The binder covers a largely helical surface of a bacterial Peptidase M15C domain-containing protein. Two of the target's helices, a neighboring strand and a loop near the C-terminus together present a patch of alanine, leucine and isoleucine side chains bordered by lysines. An 87-residue minibinder lies across this patch with its first two helices.

Target sequence: MDYFDRTILPKKSEMNPGVSSPKNTFMKEILGEPVVGGKYDPNGHGTPINNPVFKEQTATLDVGPFKATGLKVALASLIKVMTAVQHSQPELYKILRSDGMLVARFTKIRQPDGSLKIGPGISNHSWGTAIDIKLLEVTDRQGDGKVLRGLLALSPFFSQFGWYWGAEFPVEDSMHFEVSQEQLAKWNSAGLLKK

Starting binder sequence: MNLDEAFEQAAKNKDLLVYFATALDIILEYKEKVAEGKKPESKKELLEKQKKFLKDFLKSQNVKKGSAEYKDIMKKGEELFKALFGN

Computed backbone of the complex, before any changes:
């Protein structure tokens, strides 16, 4: 399989069965605001995390193919994802790279004219529960209806552990994977998250 | 030992982090079954299942059985599992 080839996305009705993308209100309820006062960079760049209760729940770890900074329990889950990829598809594993995990910022949504709409939503990257994956230095274009075969092959491994694939977003983001609202609710009800 | 302490201990070794991540899922599943009024596997059964997982994983990572590293990881893995259950 040539992981750098591009193919048509699956039907949205076939993606993310049983899981949903967490809304900002839910994330604030379970983890608080990563940036106290909610004052994110208006141009969508990262803003330093300054909520001490949230910040203490984050770490920087080697997750297998790369280092990542994120929510501790999300990093533990990501390690399981990467371990499963290593065992089942070792050639895919070798080319996985991070394009960012914990970045406190507004959403960035590519428009038909190629511009980026910044906000008003807060990206789930702000809670360190979302990661963008590239294949070596090759990124996937948001909103073109296609996907790198390597990202398509990767997506079942994330789904296996309760992650939501951004390819189902209205403007698809096929390199984006985030912990689902359902998985986060399980962690929260088990007492693993602090606000 | 709480979750943060367990995580910090696990963070010292990549193989122990994989073990910690798996142990966390098992504890979540146990807690969900209890909350639903179902009867989960015993903590002893789950510990033995986790020990078997860790042994197989270390073999796949070429950590030699009987080595100081192997023995240390197996000991710390059992301690982490018991601590995560609150014992």
């Amino acid at each position: 399989m040539d992981y750098f080839d591009r193919t048509i996305l699956p039907k949205k009705s076939e993606m993310n069965p049983g899981v949903s993308s967490p809304k900002n209100t839910f994330m604030k309820e379970i983890l608080g605001e990563p940036v106290v006062g909610g004052k994110y960079d208006p141009n969508g760049h990262g803003t330093p995390i300054n909520n001490p209760v949230f910040k203490e729940q984050t770490a920087t770890l080697d997750v297998g193919p790369f280092k990542a900074t994120g929510l501790k329990v999300a990093l533990a889950s990501l390690i399981k994802v990467m371990t499963a990829v290593q065992h089942s598809q070792p050639e895919l594993y070798k080319i996985l790279r991070s394009d960012g995990m914990l970045v406190a910022r507004f959403t960035k949504i590519r428009q038909p004219d190629g511009s980026l709409k910044i906000g008003p939503g807060i990206s789930n990257h702000s809670w360190g529960t979302a990661i963008d994956i590239k294949l070596l230095e090759v990124t996937d274009r948001q909103g073109d209806g296609k996907v790198l075969r390597g990202l398509l092959a990767l997506s079942p491994f994330f789904s296996q552990f309760g992650w939501y694939w951004g390819a189902e977003f209205p403007v698809e983001d096929s390199m984006h994977f985030e912990v689902s609202q359902e998985q986060l609710a399980k962690w929260n009800s088990a007492g693993l998250l602090k606000k | 030992m709480n979750l943060d302490e367990a995580f910090e201990q696990a963070a010292k070794n990549k193989d122990l982090l994989v073990y910690f991540a798996t142990a966390l899922d098992i504890i979540l599943e146990y807690k969900e079954k209890v909350a639903e009024g179902k009867k989960p596997e015993s903590k002893k059964e789950l510990l033995e299942k986790q020990k078997k997982f860790l042994k197989d994983f270390l073999k796949s990572q070429n950590v030699k059985k009987g080595s100081a590293e192997y023995k240390d990881i197996m000991k710390k893995g059992e301690e982490l599992f018991k601590a995560l259950f609150g014992n």

In the starting complex, binder helix 1 places F7 against the target's A59, L61 and K72, while binder D4 and E8 form salt bridges to target lysines. Binder helix 2 runs from the target's L61 and I79, past A76 and K80, to K186, W187, A190 and L192.

All structures and binding effects described here come from computation, and experiments could give different answers. Each mutant is made from, and compared with, the best design up to that point, called the parent sequence.

## Mutant 1: Y19→F

Binder Y19, in helix 2, makes no lasting contact with the target. Removing its hydroxyl group with Y19→F is predicted to stabilize the complex, and the mutant becomes the parent sequence.

F19 also stays clear of the target, and binder F20 and L28 lose their contacts with target A76 and W187, respectively. The contacts do not explain the gain, which may arise within the binder's own fold.

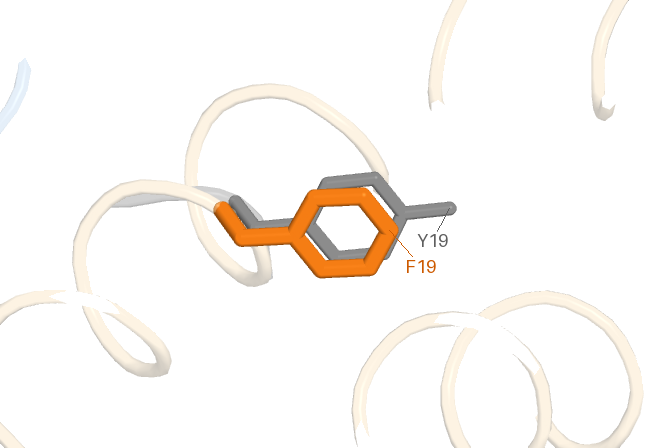
Y19→F, with no target residue near enough to draw; in the close-ups, the old side chain is gray, the new one orange and target residues blue. The close-ups each come from a single predicted structure, whose polar contacts are dashed; the description keeps to bonds found in a majority of the models.

## Mutant 2: A11→L

A11, in binder helix 1, only grazes the target's L61. The substitution A11→L is predicted to destabilize the complex severely and is not retained.

The mutant has no reliably modelled binding mode. Although leucine is a chemically suitable partner for L61, the space here may admit little more than a methyl group.

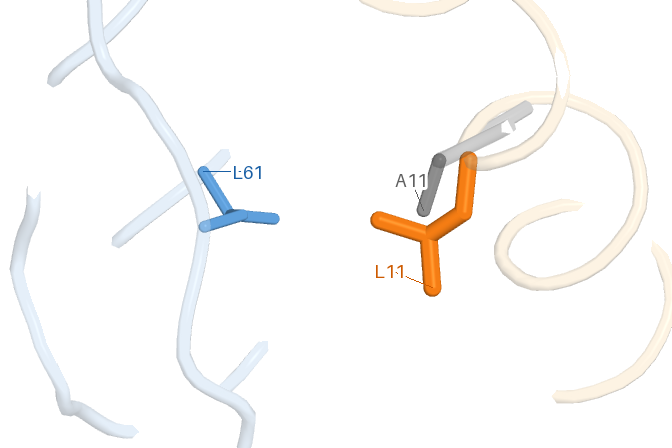
A11→L beside target L61.

## Mutant 3: L17→Y

L17, early in binder helix 2, rests against the target's L61 and I79. With L17→Y, the prediction is a strong destabilization of the complex, so leucine stays.

The binder can no longer be placed on the target with confidence. A rigid aromatic ring with a polar tip is probably a poor fit against these aliphatic side chains.

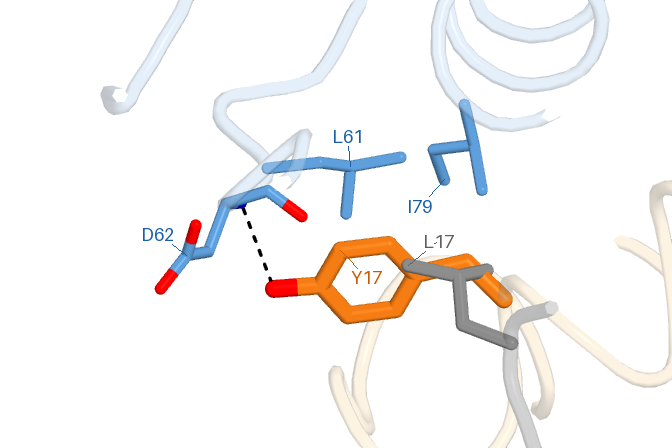
L17→Y with target L61, D62 and I79.

## Mutant 4: A21→V

Binder A21, one helical turn further along, sits against target A76 and K80. A21→V is predicted to destabilize the complex greatly, and the parent sequence is unchanged.

Valine reaches the same target residues, but binder L17 loses its contact with target L61. The helices seem to approach so closely here that extra bulk disturbs neighboring packing. Valine's β-branched side chain is also less suited to a helix than alanine's.

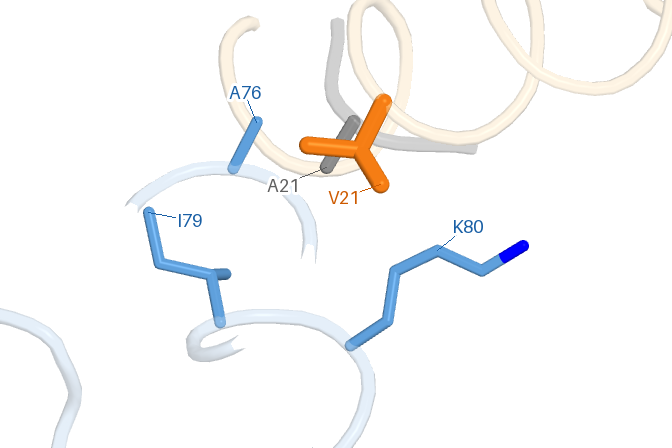
A21→V with target A76, I79 and K80.

## Mutant 5: D4→V

D4, near the start of binder helix 1, forms salt bridges with the target's K72 and K194. A large destabilization of the complex is predicted for D4→V, which is discarded.

No dependable bound arrangement emerges. Valine offers the lysine amino groups neither a charge nor a side-chain hydrogen bond, and the loss of this polar pairing is a likely cause.

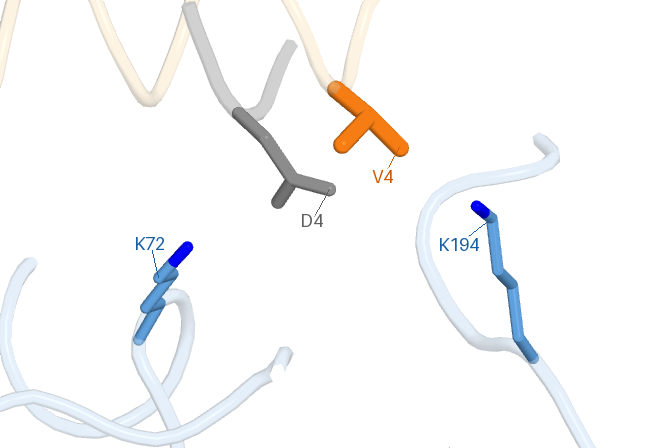
D4→V with target K72 and K194.

## Mutant 6: D4→W

D4→W replaces the same aspartate, the partner of target K72 and K194, with a large aromatic residue. This mutant is predicted to destabilize the complex substantially, and D4 is kept.

Tryptophan lies against target Q57, K72, L192 and K194, and binder E8 gains a salt bridge to K72, as in the starting design. Broader contact apparently does not make up for losing a small polar group that can accept hydrogen bonds from lysine.

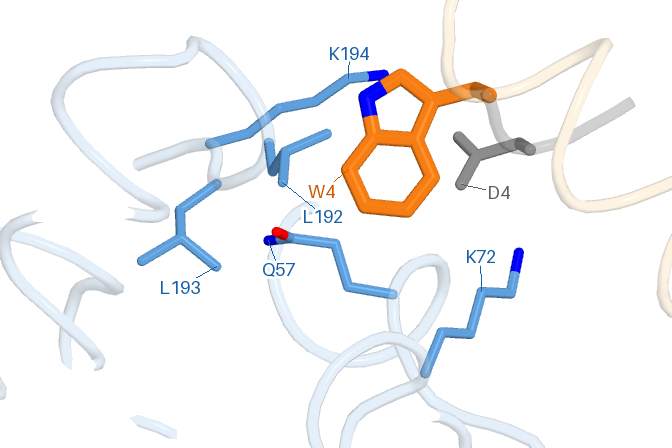
D4→W with target Q57, K72, L192, L193 and K194.

## Mutant 7: A21→D

A21→D puts a carboxylate where the binder's methyl group meets target A76 and K80. The substitution is predicted to destabilize the complex sharply and is set aside.

The model finds no convincing position for the binder. A salt bridge to K80 might seem possible, but the aspartate would probably be crowded against A76 and partly stripped of water, a high price for a charged group.

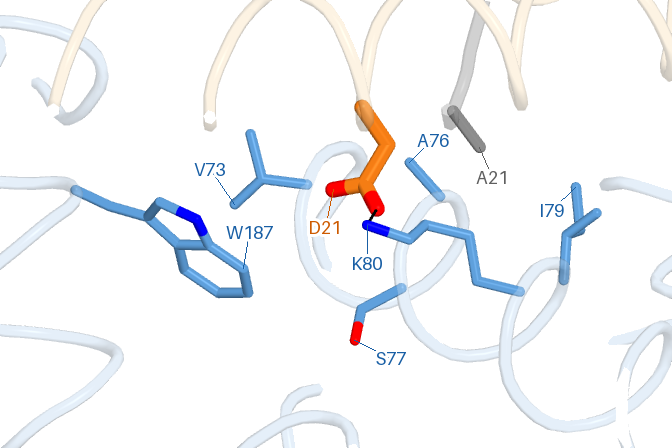
A21→D with target V73, A76, S77, I79, K80 and W187.

## Mutant 8: L17→M

L17→M exchanges the branched binder side chain touching target L61 and I79 for an unbranched one. It is predicted to stabilize the complex and joins Y19→F in the parent sequence.

M17 contacts target A76 and I79, and binder T22 now reaches target K80. Methionine is nonpolar like leucine but longer and more flexible, which may let it follow this surface in a way that neither leucine nor tyrosine can.

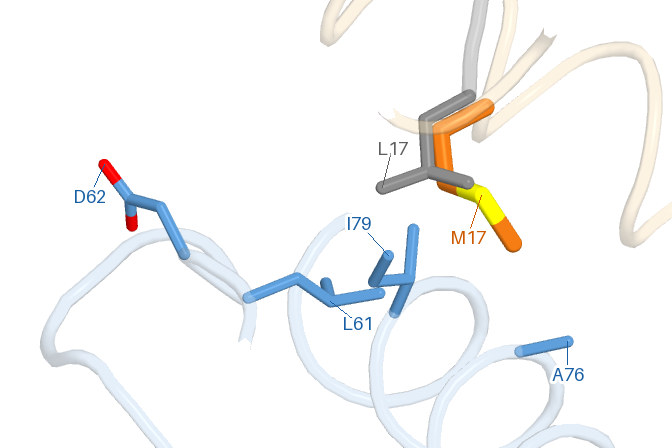
L17→M with target L61, D62, A76 and I79.

## Mutant 9: K14→F

Binder K14, in helix 2, has only glancing contact with the target's G64 and Y93. K14→F is predicted to leave the stability of the complex essentially unchanged, and the parent sequence keeps lysine.

The new ring settles against target D62, V63 and G64, while binder K31 loses its hydrogen bond to the backbone of target A190. A gain at one end of the helix may be offset by a loss at the other.

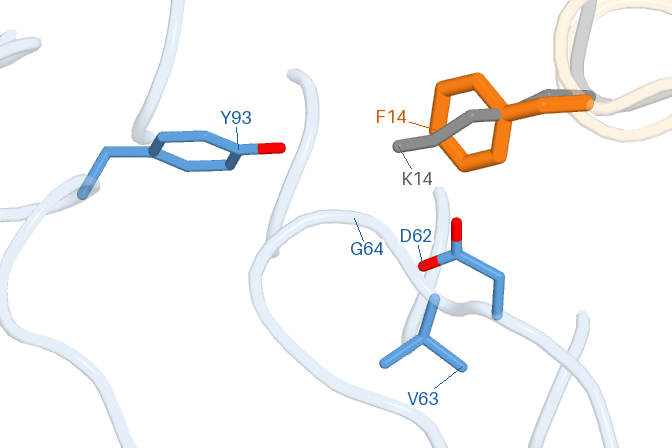
K14→F with target D62, V63, G64 and Y93.

## Mutant 10: A21→P

A21→P introduces proline at the point where binder helix 2 meets target A76 and K80. The complex is predicted to be heavily destabilized, so alanine remains.

P21 touches target A76, I79 and K80, but binder M17 leaves A76, binder T22 leaves K80, and the hydrogen bond from binder K31 to A190 disappears. Proline is bulkier than alanine and lacks the backbone NH needed for helical hydrogen bonding. The scattered losses suggest that the helix bends or shifts.

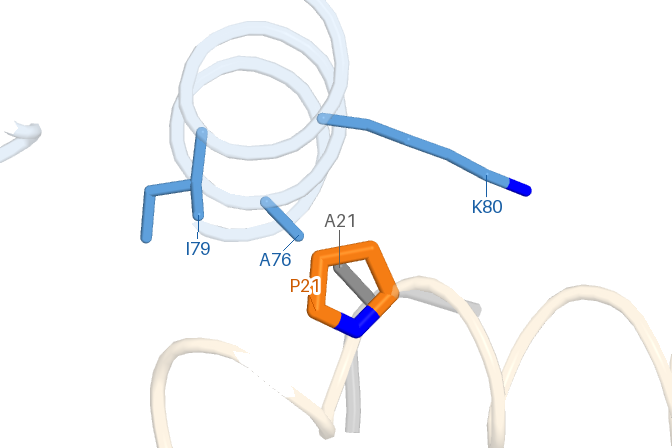
A21→P with target A76, I79 and K80.

## Mutant 11: M17→S

In the parent sequence, binder M17 lies against target A76 and I79. Shortening it with M17→S is predicted to destabilize the complex to a large degree, and methionine is retained.

The binder's placement becomes uncertain. Serine is small and polar, and probably leaves this nonpolar patch unfilled. Together with the tyrosine mutant, this suggests that both the size and the character of the side chain matter.

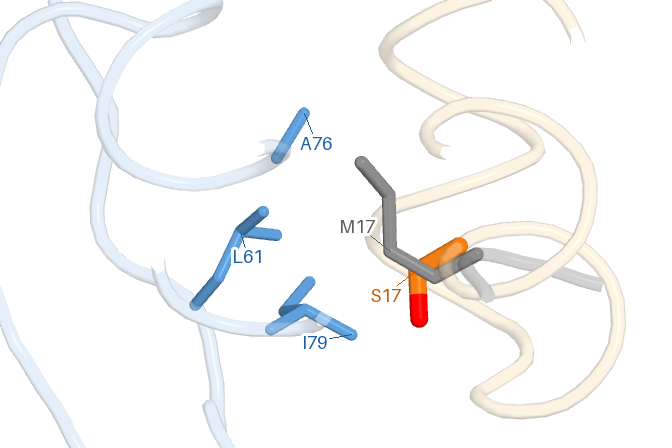
M17→S with target L61, A76 and I79.

## Mutant 12: E36→Q

E36, late in binder helix 2, has no persistent partner on the target. E36→Q is predicted to have no appreciable effect on the stability of the complex and is not carried forward.

Q36 likewise remains out of contact. The position lies beyond the interface, where a charge and a neutral amide appear to serve equally well.

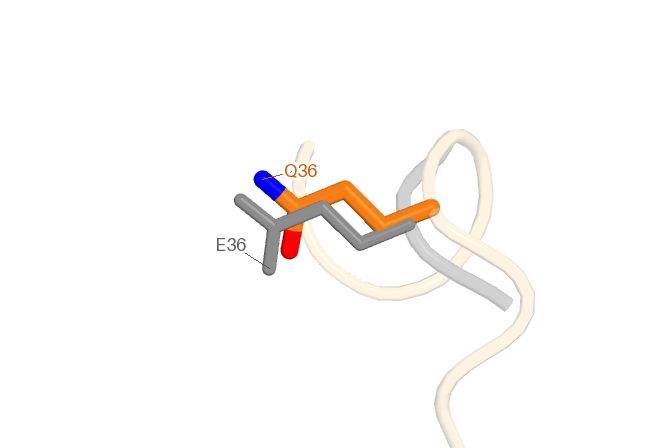
E36→Q, with no target residue close enough to be shown.

## Mutant 13: L28→V

L28, in binder helix 2, leans on the target's L192. Trimming it with L28→V is predicted to stabilize the complex, and this mutant takes over as the parent sequence.

V28 contacts target K186 and A190 instead. Binder E32 regains its starting contact with K186 and binder F7 reaches target L75, while binder T22 parts from K80. The shorter side chain may let the binder seat itself differently, with effects extending to helix 1.

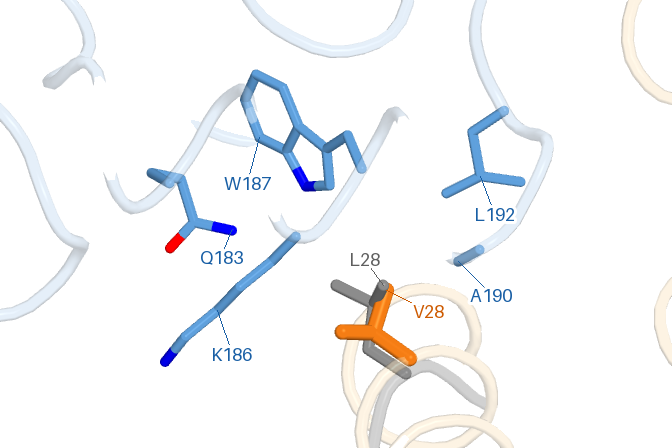
L28→V with target Q183, K186, W187, A190 and L192.

## Mutant 14: M17→L

With V28 present, binder M17 touches target L61, A76 and I79. M17→L restores the original residue and is predicted to destabilize the complex, so the parent sequence keeps methionine.

Leucine contacts L61 and I79 but not A76, and binder F7 loses target L75. Methionine is thus favored with either leucine or valine at position 28, plausibly because it extends to A76.

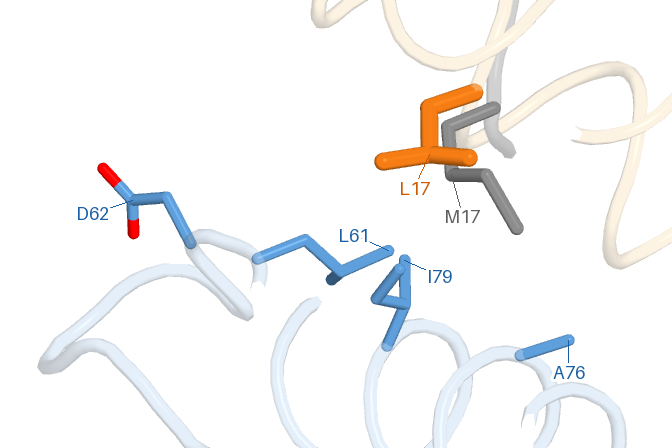
M17→L with target L61, D62, A76 and I79.

## Mutant 15: D4→N

Binder D4 pairs with target K72 and K194 but also sits near the negative charge of target E56. For D4→N, the predicted stability of the complex is about the same, and aspartate is kept.

N4 hydrogen-bonds to K72, and binder E8 forms a salt bridge with that lysine. These interactions, together with reduced repulsion from E56, may balance the lost salt bridges. The E8 bridge also appears with D4→W, so the small polar side chain at position 4 is the more likely reason for the tolerance.

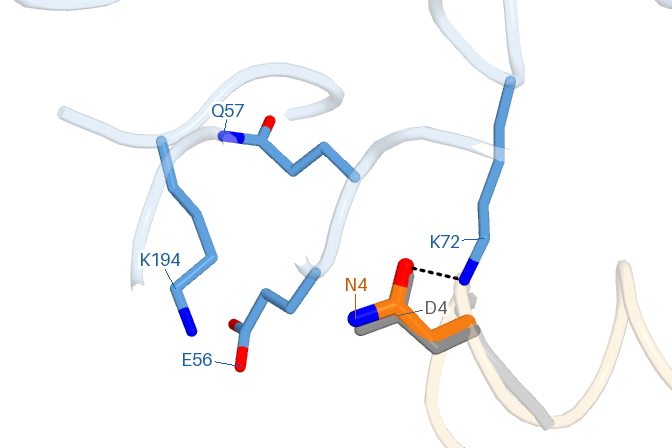
D4→N with target E56, Q57, K72 and K194.

## The resulting design

The best design is Y19→F/L17→M/L28→V. It is predicted to form a much more stable complex than the starting binder, and its interface is modelled with confidence.

Final binder sequence: MNLDEAFEQAAKNKDLMVFFATALDIIVEYKEKVAEGKKPESKKELLEKQKKFLKDFLKSQNVKKGSAEYKDIMKKGEELFKALFGN

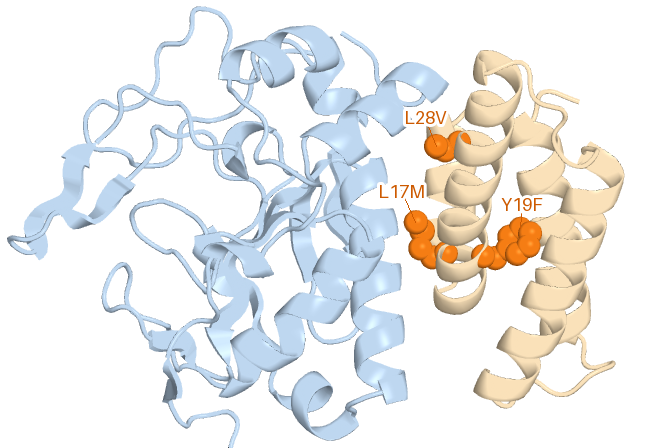
The final complex, with the target in pale blue, the binder in pale orange and the side chains that differ from the start as orange spheres.

## What the predictions favor

On the target's L61, A76 and I79, the predictions favor a flexible nonpolar side chain at binder position 17. Methionine does better than leucine, and both tyrosine and serine are best avoided. Against target A76 and K80, position 21 favors alanine, with valine, aspartate and proline all strongly disfavored. Position 11, beside target L61, likewise favors alanine over leucine.

Near target K72 and K194, binder position 4 favors a small polar residue, either aspartate or asparagine, over valine or tryptophan. At the other end of helix 2, the compact valine at position 28 is preferred to leucine and sits against target K186 and A190.

Several other binder residues support the modelled interface, although none is tested by substitution. F7 contacts target A59, K72 and L75, while L3 and L24 meet L192. D25 forms a salt bridge with K80, K31 hydrogen-bonds to the backbone of A190, and E32 rests against K186.

Away from the interface, phenylalanine is favored over tyrosine at position 19, and the substitutions tried at positions 14 and 36 make little difference. Overall, the predictions favor close fit and polar partners for the target's lysines, and added bulk brings no benefit at any position where it is tried.